The target is the MxaH protein from Methylosinus.

Target sequence: MSAPRLAALCATLAALLCACNDANPQQPPAVEVTRKDELPKWLTPIDRVDPAYWLAARKSGGAPVDEGREARLRAALEVGAAHFLESPRMLANRTAQLADMMAEIGAAEDEAESIESLARVAAATGSKQTFGDLCQHYFNLRKQGATRDSALADLRERYSAQNRGQ

Starting minibinder: MSKEEVKIDFWELVTLLFSILIPKITKEEYKEIMKGIKEGKFVEILKKYSKKNKDVKEFYERMKKYLQ

In silico complex, binder last:
């Protein structure tokens, strides 16, 4: 079974976004108070919930969000935004996707560690990367049996070699 | 302050669609979606995949009045 070529996907998406236009500012008021039992399953551009809070709360089952975990996720999303092309909201969505996919293969990992680890890979390359590409490549390696450490090392070597070809 | 800062970024919409769909689509479907997006048919793509995926359906329903 061949894996799809996600790297081409991200490059193509970037080209499409070069044609962005200004939107009409007639938007509904932002929803700042998020009821824990009504959190959206995915964050859309019109959702005004803090991405770190959303990520911390999505699996809490209605329990109060752990402030330490939320703070770590917020810091991770900020670091990620410095090294990836995606916004914090986009990073949060993709982190949730990765976490679900990892849990399905019995390799559940902490979301903050996932963001932090992949950000360190991106930082080593010397240029901004697409978080979705790293997530998918990481998942594919783990699904094929690689350990966390060997998968991260493989990514670091692969994406650093790409930059050496400048 | 002005509501101008509440902008809808097309790249974010496309990225969210792929966040929902990537584990569930083939390489062929990925190419179809990318082609449709390049042809300005993003809303048609959302409608098609909303019939196959409840998360895409919720995404489309929440966003459709902003996708005119």
């Amino acid at each position: 079974m061949s894996a799809p070529r996600l790297a081409a996907l991200c490059a193509t998406l970037a080209a499409l976004l070069c044609a962005c236009n200004d939107a009409n500012p007639q938007q509904p008021p932002a929803v700042e108070v998020t009821r824990k039992d009504e959190l959206p399953k995915w964050l859309t551009p019109i959702d005004r919930v803090d991405p770190a809070y959303w990520l911390a709360a999505r699996k809490s089952g209605g329990a109060p969000v752990d402030e330490g975990r939320e703070a770590r996720l917020r810091a991770a999303l900020e670091v990620g935004a410095a090294h990836f092309l995606e916004s914090p909201r986009m990073l949060a969505n993709r982190t949730a996707q990765l976490a679900d996919m990892m849990a399905e293969i019995g390799a559940a990992e902490d979301e903050a560690e996932s963001i932090e680890s992949l950000a360190r890979v991106a930082a080593a390359t010397g240029s901004k990367q697409t978080f979705g590409d790293l997530c998918q490549h990481y998942f594919n390696l783990r699904k094929q049996g690689a350990t966390r450490d060997s998968a991260l090392a493989d990514l670091r070597e692969r994406y650093s070699a790409q930059n050496r070809g400048q | 302050m002005s509501k101008e800062e509440v902008k809808i970024d097309f790249w974010e919409l496309v990225t969210l669609l792929f966040s929902i769909l990537i584990p569930k689509i083939t390489k062929e479907e990925y190419k179809e979606i990318m082609k449709g997006i390049k042809e300005g048919k993003f809303v048609e793509i959302l409608k098609k995949y909303s019939k196959k995926n409840k998360d895409v359906k919720e995404f489309y329903e929440r966003m459709k009045k902003y996708l005119q």

Every structure and binding effect described here is predicted by computation, not measured.

## Mutant 1: S19T

Binder S19, in helix 1, hydrogen-bonds to target R94 and the backbone of Q97. S19T is computed to be strongly favorable and is carried forward. Threonine keeps the backbone bond and packs against target W42, N93, R94 and Q97. Its extra methyl group probably fills space that serine leaves empty.

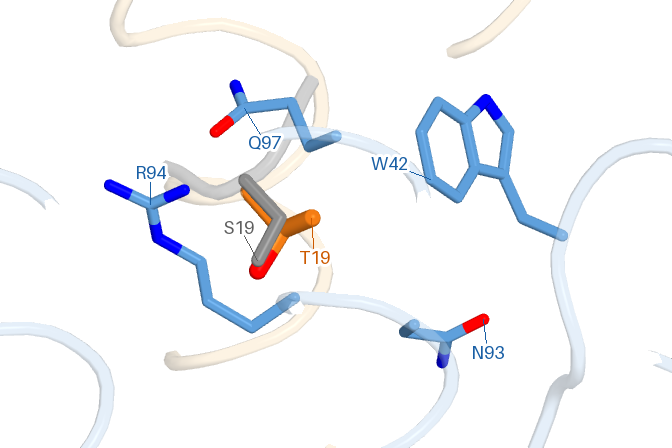
S19T with target W42, N93, R94 and Q97, showing the old side chain in gray, the new one in orange and target residues in blue. Here and below, any dashes link polar atoms that lie close in one sampled model; some don't hold up in repeat predictions, and the text doesn't count them.

## Mutant 2: T15D

One helical turn away, binder T15 rests on target M90. T15D is computed to be favorable and joins the best design so far. Aspartate keeps that contact and forms a salt bridge with target R94, while in the shifted pose binder T19 gains a hydrogen bond to the same arginine. These gains apparently outweigh the nearby negative charge of target E86.

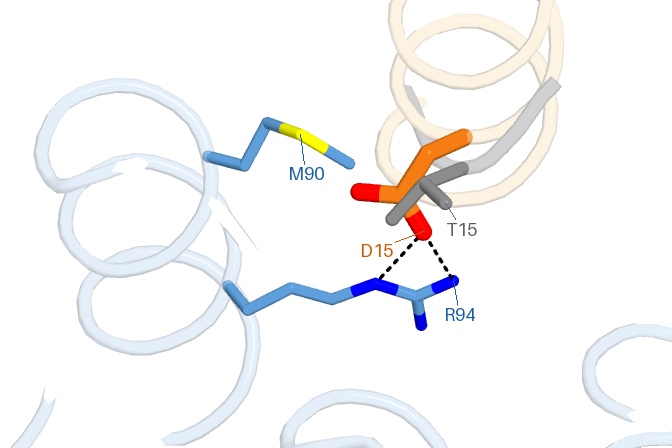
T15D with target M90 and R94.

## Mutant 3: L16Y

Binder L16, in helix 1, lies against target W42 and T44. L16Y is computed to be strongly unfavorable, so leucine stays. The mutant cannot be placed reliably on the target, leaving its contacts unknown. A large, rigid ring may not fit where leucine does.

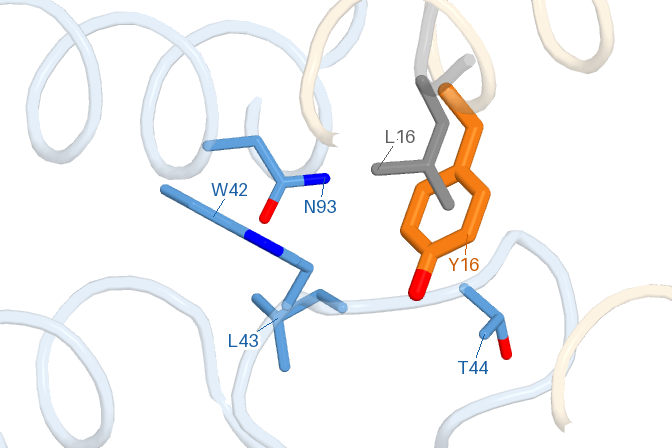
L16Y with target W42, L43, T44 and N93.

## Mutant 4: M1Q+K57R+R62K

Binder M1, at the N-terminus, and K57, in helix 4, make no lasting target contact, while R62, also in helix 4, forms a salt bridge with target D47. The combination is computed to be neutral and is not kept. The pose shifts, but Q1 and R57 remain unengaged and K62 preserves the bridge, suggesting that either positive side chain serves at 62.

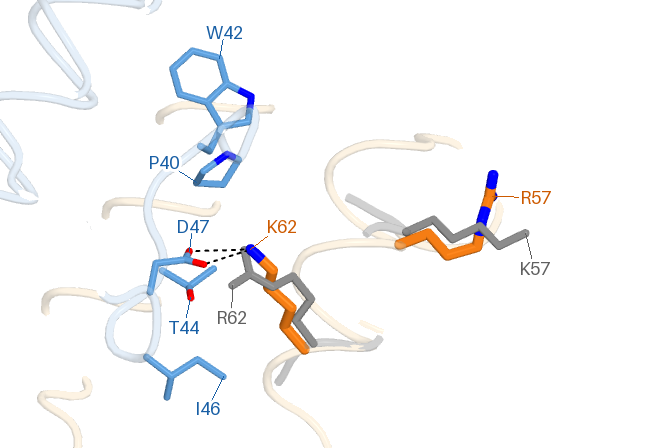
R62K and K57R with target P40, W42, T44, I46 and D47.

## Mutant 5: D9Q

Binder D9 sits in the loop before helix 1, without a consistent target partner. D9Q is computed to make little difference, and aspartate stays. Although the pose moves, glutamine finds no partner either, which may be why removing the charge hardly matters.

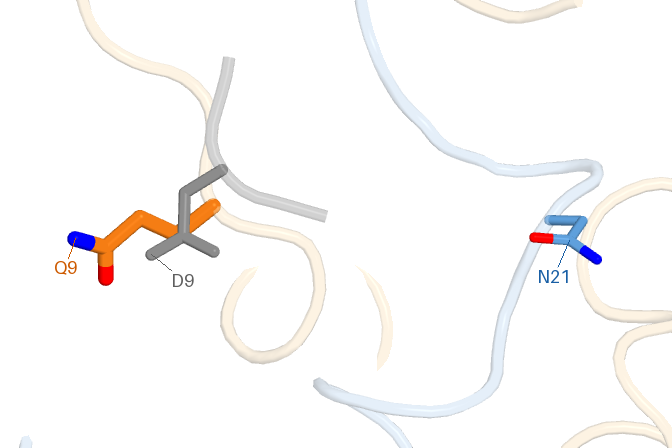
D9Q with target N21.

## Mutant 6: D15L

Binder D15 touches target M90 and pairs with R94, close to the like charge of E86. Leucine here is computed to be strongly unfavorable and is dropped. It still meets M90, but the salt bridge is gone. As the pose shifts, binder T19 loses its hydrogen bond to R94 and binder W11 leaves M90. New contacts from binder E12 to target S87 and binder L16 to M90 apparently cannot replace the polar network around the arginine.

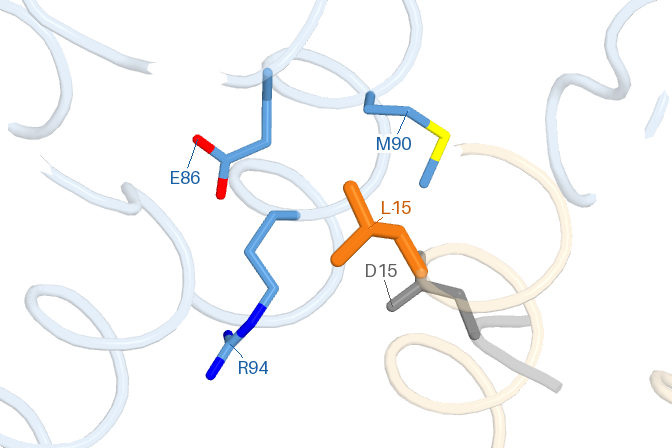
D15L with target E86, M90 and R94.

## Mutant 7: Y30L

Binder Y30, in helix 2, contacts target L9 in the starting model but has no stable partner in the best design so far. The computed effect of Y30L is neutral, and it is not adopted. Leucine makes no lasting contact either, so this position seems to lie outside the current interface.

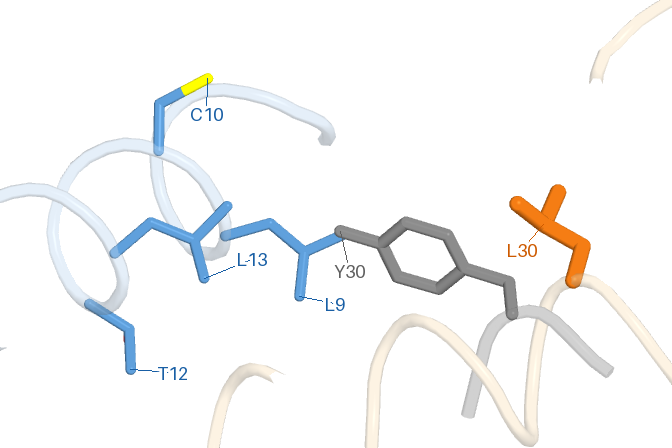
Y30L with target L9, C10, T12 and L13.

## Mutant 8: F18L+I22E+R62K

In binder helix 1, F18 only grazes target R94 and Q97, and I22 only grazes target Q97 and Q136. Binder R62 pairs with target D47. Together the substitutions are computed to be favorable, and all three are carried forward.

E22 forms a salt bridge with R94, hydrogen-bonds to Q97 and packs against Q136, while L18 remains peripheral and K62 keeps its bridge. In the shifted pose, binder D55 gains a hydrogen bond to target W42 and binder M63 loses contact with target T44. The glutamate is a plausible source of the gain, but no mutant tests it alone.

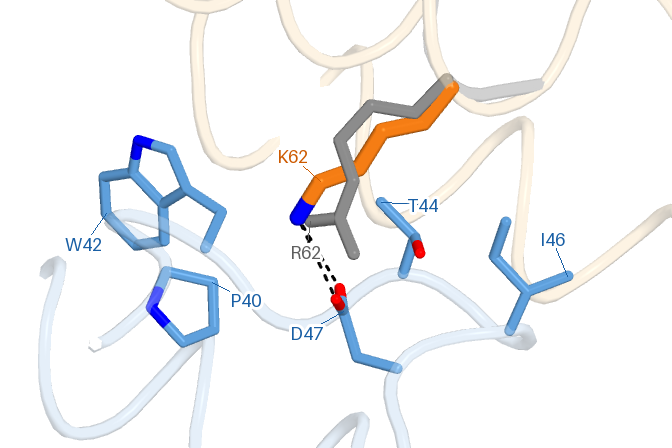
R62K with target P40, W42, T44, I46 and D47, the old binder overlaid on the new pose.

## Mutant 9: I8M

Binder I8, in the loop before helix 1, leans on target P45. I8M is computed to be neutral, and isoleucine stays. The pose shifts and methionine holds no regular contact, suggesting that this loop's packing against the proline contributes little.

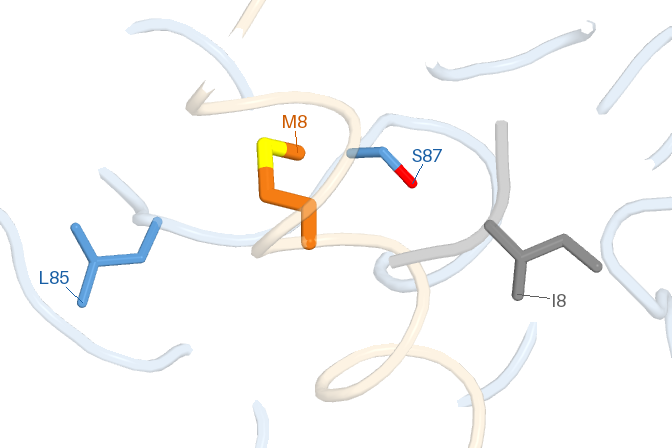
I8M with target L85 and S87, the old binder overlaid on the new pose.

## Mutant 10: D15A

Binder D15 lies against target M90 and forms a salt bridge with R94. Trimming it to alanine is computed to be unfavorable, so aspartate remains. Alanine scarcely reaches either residue. Binder T19 also loses its packing against R94, and binder E22 its hydrogen bond to target Q97. Threonine, leucine and alanine all fare worse than aspartate, which points to the negative charge as the useful feature.

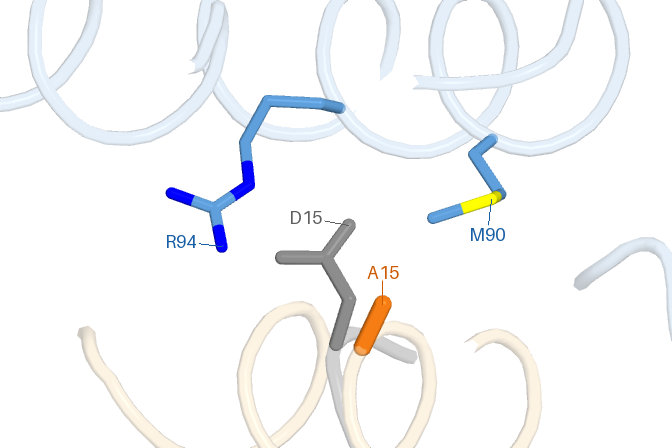
D15A with target M90 and R94.

## Mutant 11: E12Y

Binder E12, in helix 1, packs against target P45 and M90 and forms a salt bridge with R89. E12Y is computed to be strongly unfavorable and is discarded. Tyrosine touches target T44, P45, R89 and M90 and hydrogen-bonds to the backbone of L43, but cannot make the salt bridge. The pose shifts, breaking binder E22's bond to target Q97 and binder F59's contact with T44. Broader local packing seems a poor exchange for the charge pair.

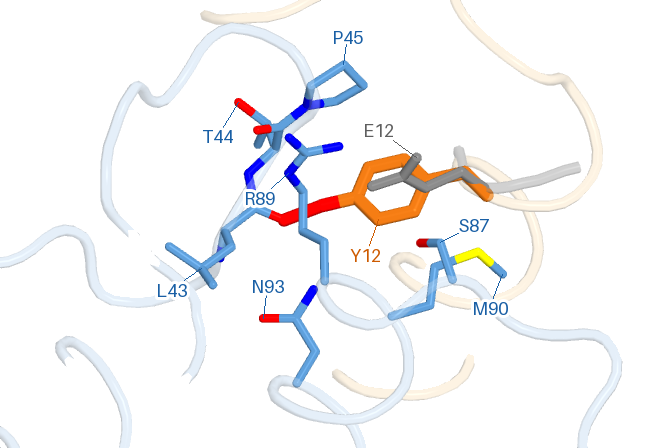
E12Y with target L43, T44, P45, R89 and M90.

## Mutant 12: T19S+D55I+K62R

Binder T19 nestles among target W42, N93, R94 and Q97. In helix 4, binder D55 pairs with target K41 and both touches and hydrogen-bonds to W42, while binder K62 pairs with target D47. This set is computed to be strongly unfavorable, and none of it is kept.

Serine retains hydrogen bonds to R94 and Q97 but loses threonine's packing, and I55 merely brushes W42. R62 keeps the bridge and adds contact with target I46, while the shifted pose separates binder F59 from target T44. Losses at both 19 and 55 probably contribute, though this mutant cannot separate them.

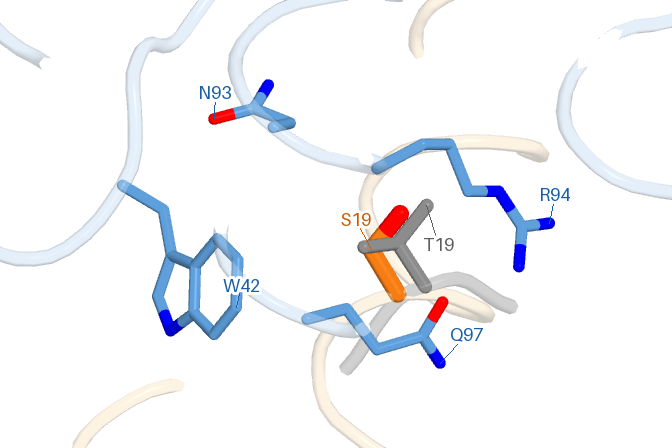
T19S with target W42, N93, R94 and Q97.

## Mutant 13: D55I

Binder D55, the partner of target K41 and W42, now changes alone. The substitution is computed to be unfavorable and is set aside. Isoleucine packs against K41 but offers neither the salt bridge nor the hydrogen bond, the likely cause of the decline. Elsewhere, binder K62 gains contact with target I46 and binder E22 loses its bond to target Q97. The milder penalty suggests that D55I explains only part of the previous result.

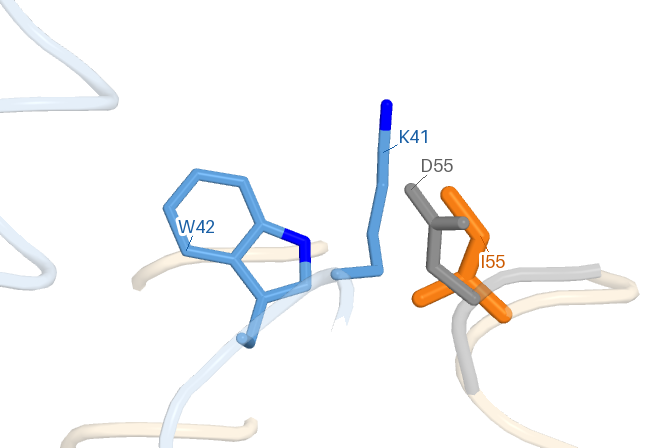
D55I with target K41 and W42.

## Mutant 14: K7Y

Binder K7, a loop residue, pairs with target D22 in the starting model but has no persistent contact in the best design so far. K7Y is computed to be neutral and is not retained. Tyrosine does not engage the target either, so the side chain here probably matters little.

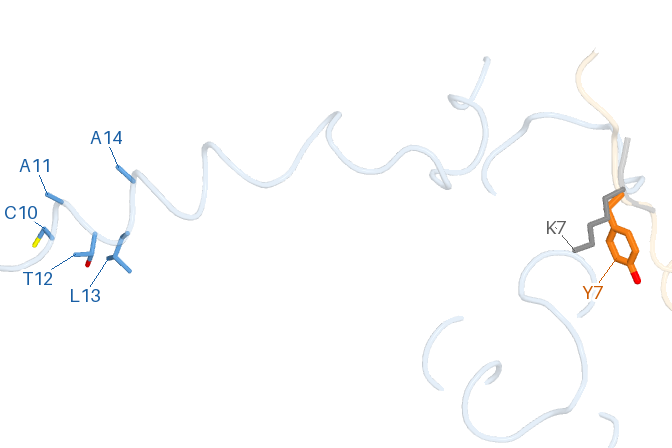
K7Y with target C10, A11, T12, L13 and A14.

## Mutant 15: E12R

Binder E12 bridges to target R89 while resting on P45 and M90. Arginine in its place is computed to be strongly unfavorable, and glutamate stays. No dependable pose emerges, although repulsion from R89 is plausible. Tyrosine and arginine both remove the negative charge and add bulk, and either change could matter.

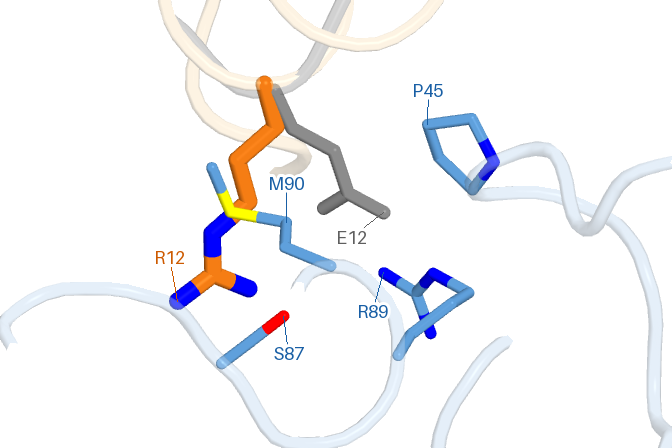
E12R with target P45, S87, R89 and M90, the mutant overlaid on the earlier design's pose.

## Mutant 16: I8Y+L16I+M63L

Binder I8 touches target P45, binder L16 touches target W42 and T44, and binder M63, in helix 4, touches target P45 and I46. The combination is computed to be unfavorable and is not carried forward. In the shifted pose Y8 still meets P45, but I16 loses W42 and L63 only skims I46, which binder K62 now contacts. Poorer hydrophobic fit at 16 and 63 may be responsible, though no substitution is isolated.

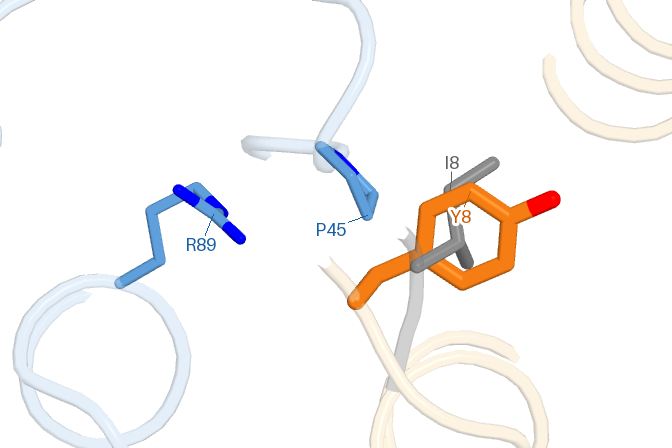
I8Y with target P45 and R89, the old binder overlaid on the new pose.

## Mutant 17: V6T

Binder V6, in the N-terminal loop, makes only glancing contact with target I46. V6T is computed to leave binding about unchanged, and valine stays. The similarly shaped threonine touches I46 just as lightly, so its hydroxyl probably has little to gain or disturb.

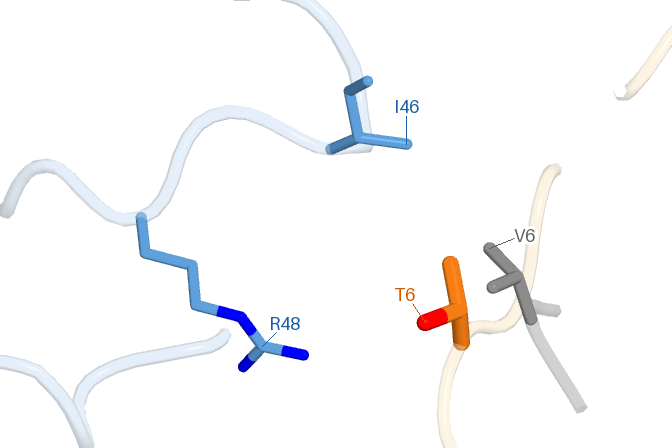
V6T with target I46 and R48, the old binder overlaid on the new pose.

## What the target wants from a binder

The best design overall carries T15D+F18L+S19T+I22E+R62K and is predicted to be far more favorable than the start, with a confidently modelled interface.

Final sequence: MSKEEVKIDFWELVDLLLTILEPKITKEEYKEIMKGIKEGKFVEILKKYSKKNKDVKEFYEKMKKYLQ

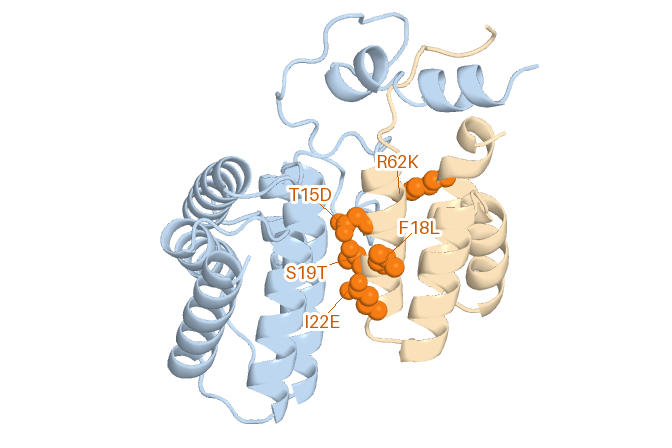
The final complex, with the target in pale blue, the binder in pale orange and side chains that differ from the start as orange spheres.

On binder helix 1, the predictions favor acidic side chains facing the target's arginines: glutamate at 12 for R89 and aspartate at 15 for R94. Glutamate at 22 also reaches R94, though its support comes only from a combined substitution. Position 19 prefers threonine, which adds packing to serine's hydrogen bonding, and leucine suits position 16 against target W42 and T44.

On helix 4, they favor aspartate at 55 for target K41 and W42, and accept lysine or arginine at 62 for target D47. Binder F59, M63 and Y66 provide modelled packing along target T44 to I46, but are not tested individually.

The predictions argue against removing the negative charge at binder positions 12, 15 or 55, and against tyrosine at 16. The single substitutions tried at positions 6 to 9 and 30 offer no computed gain.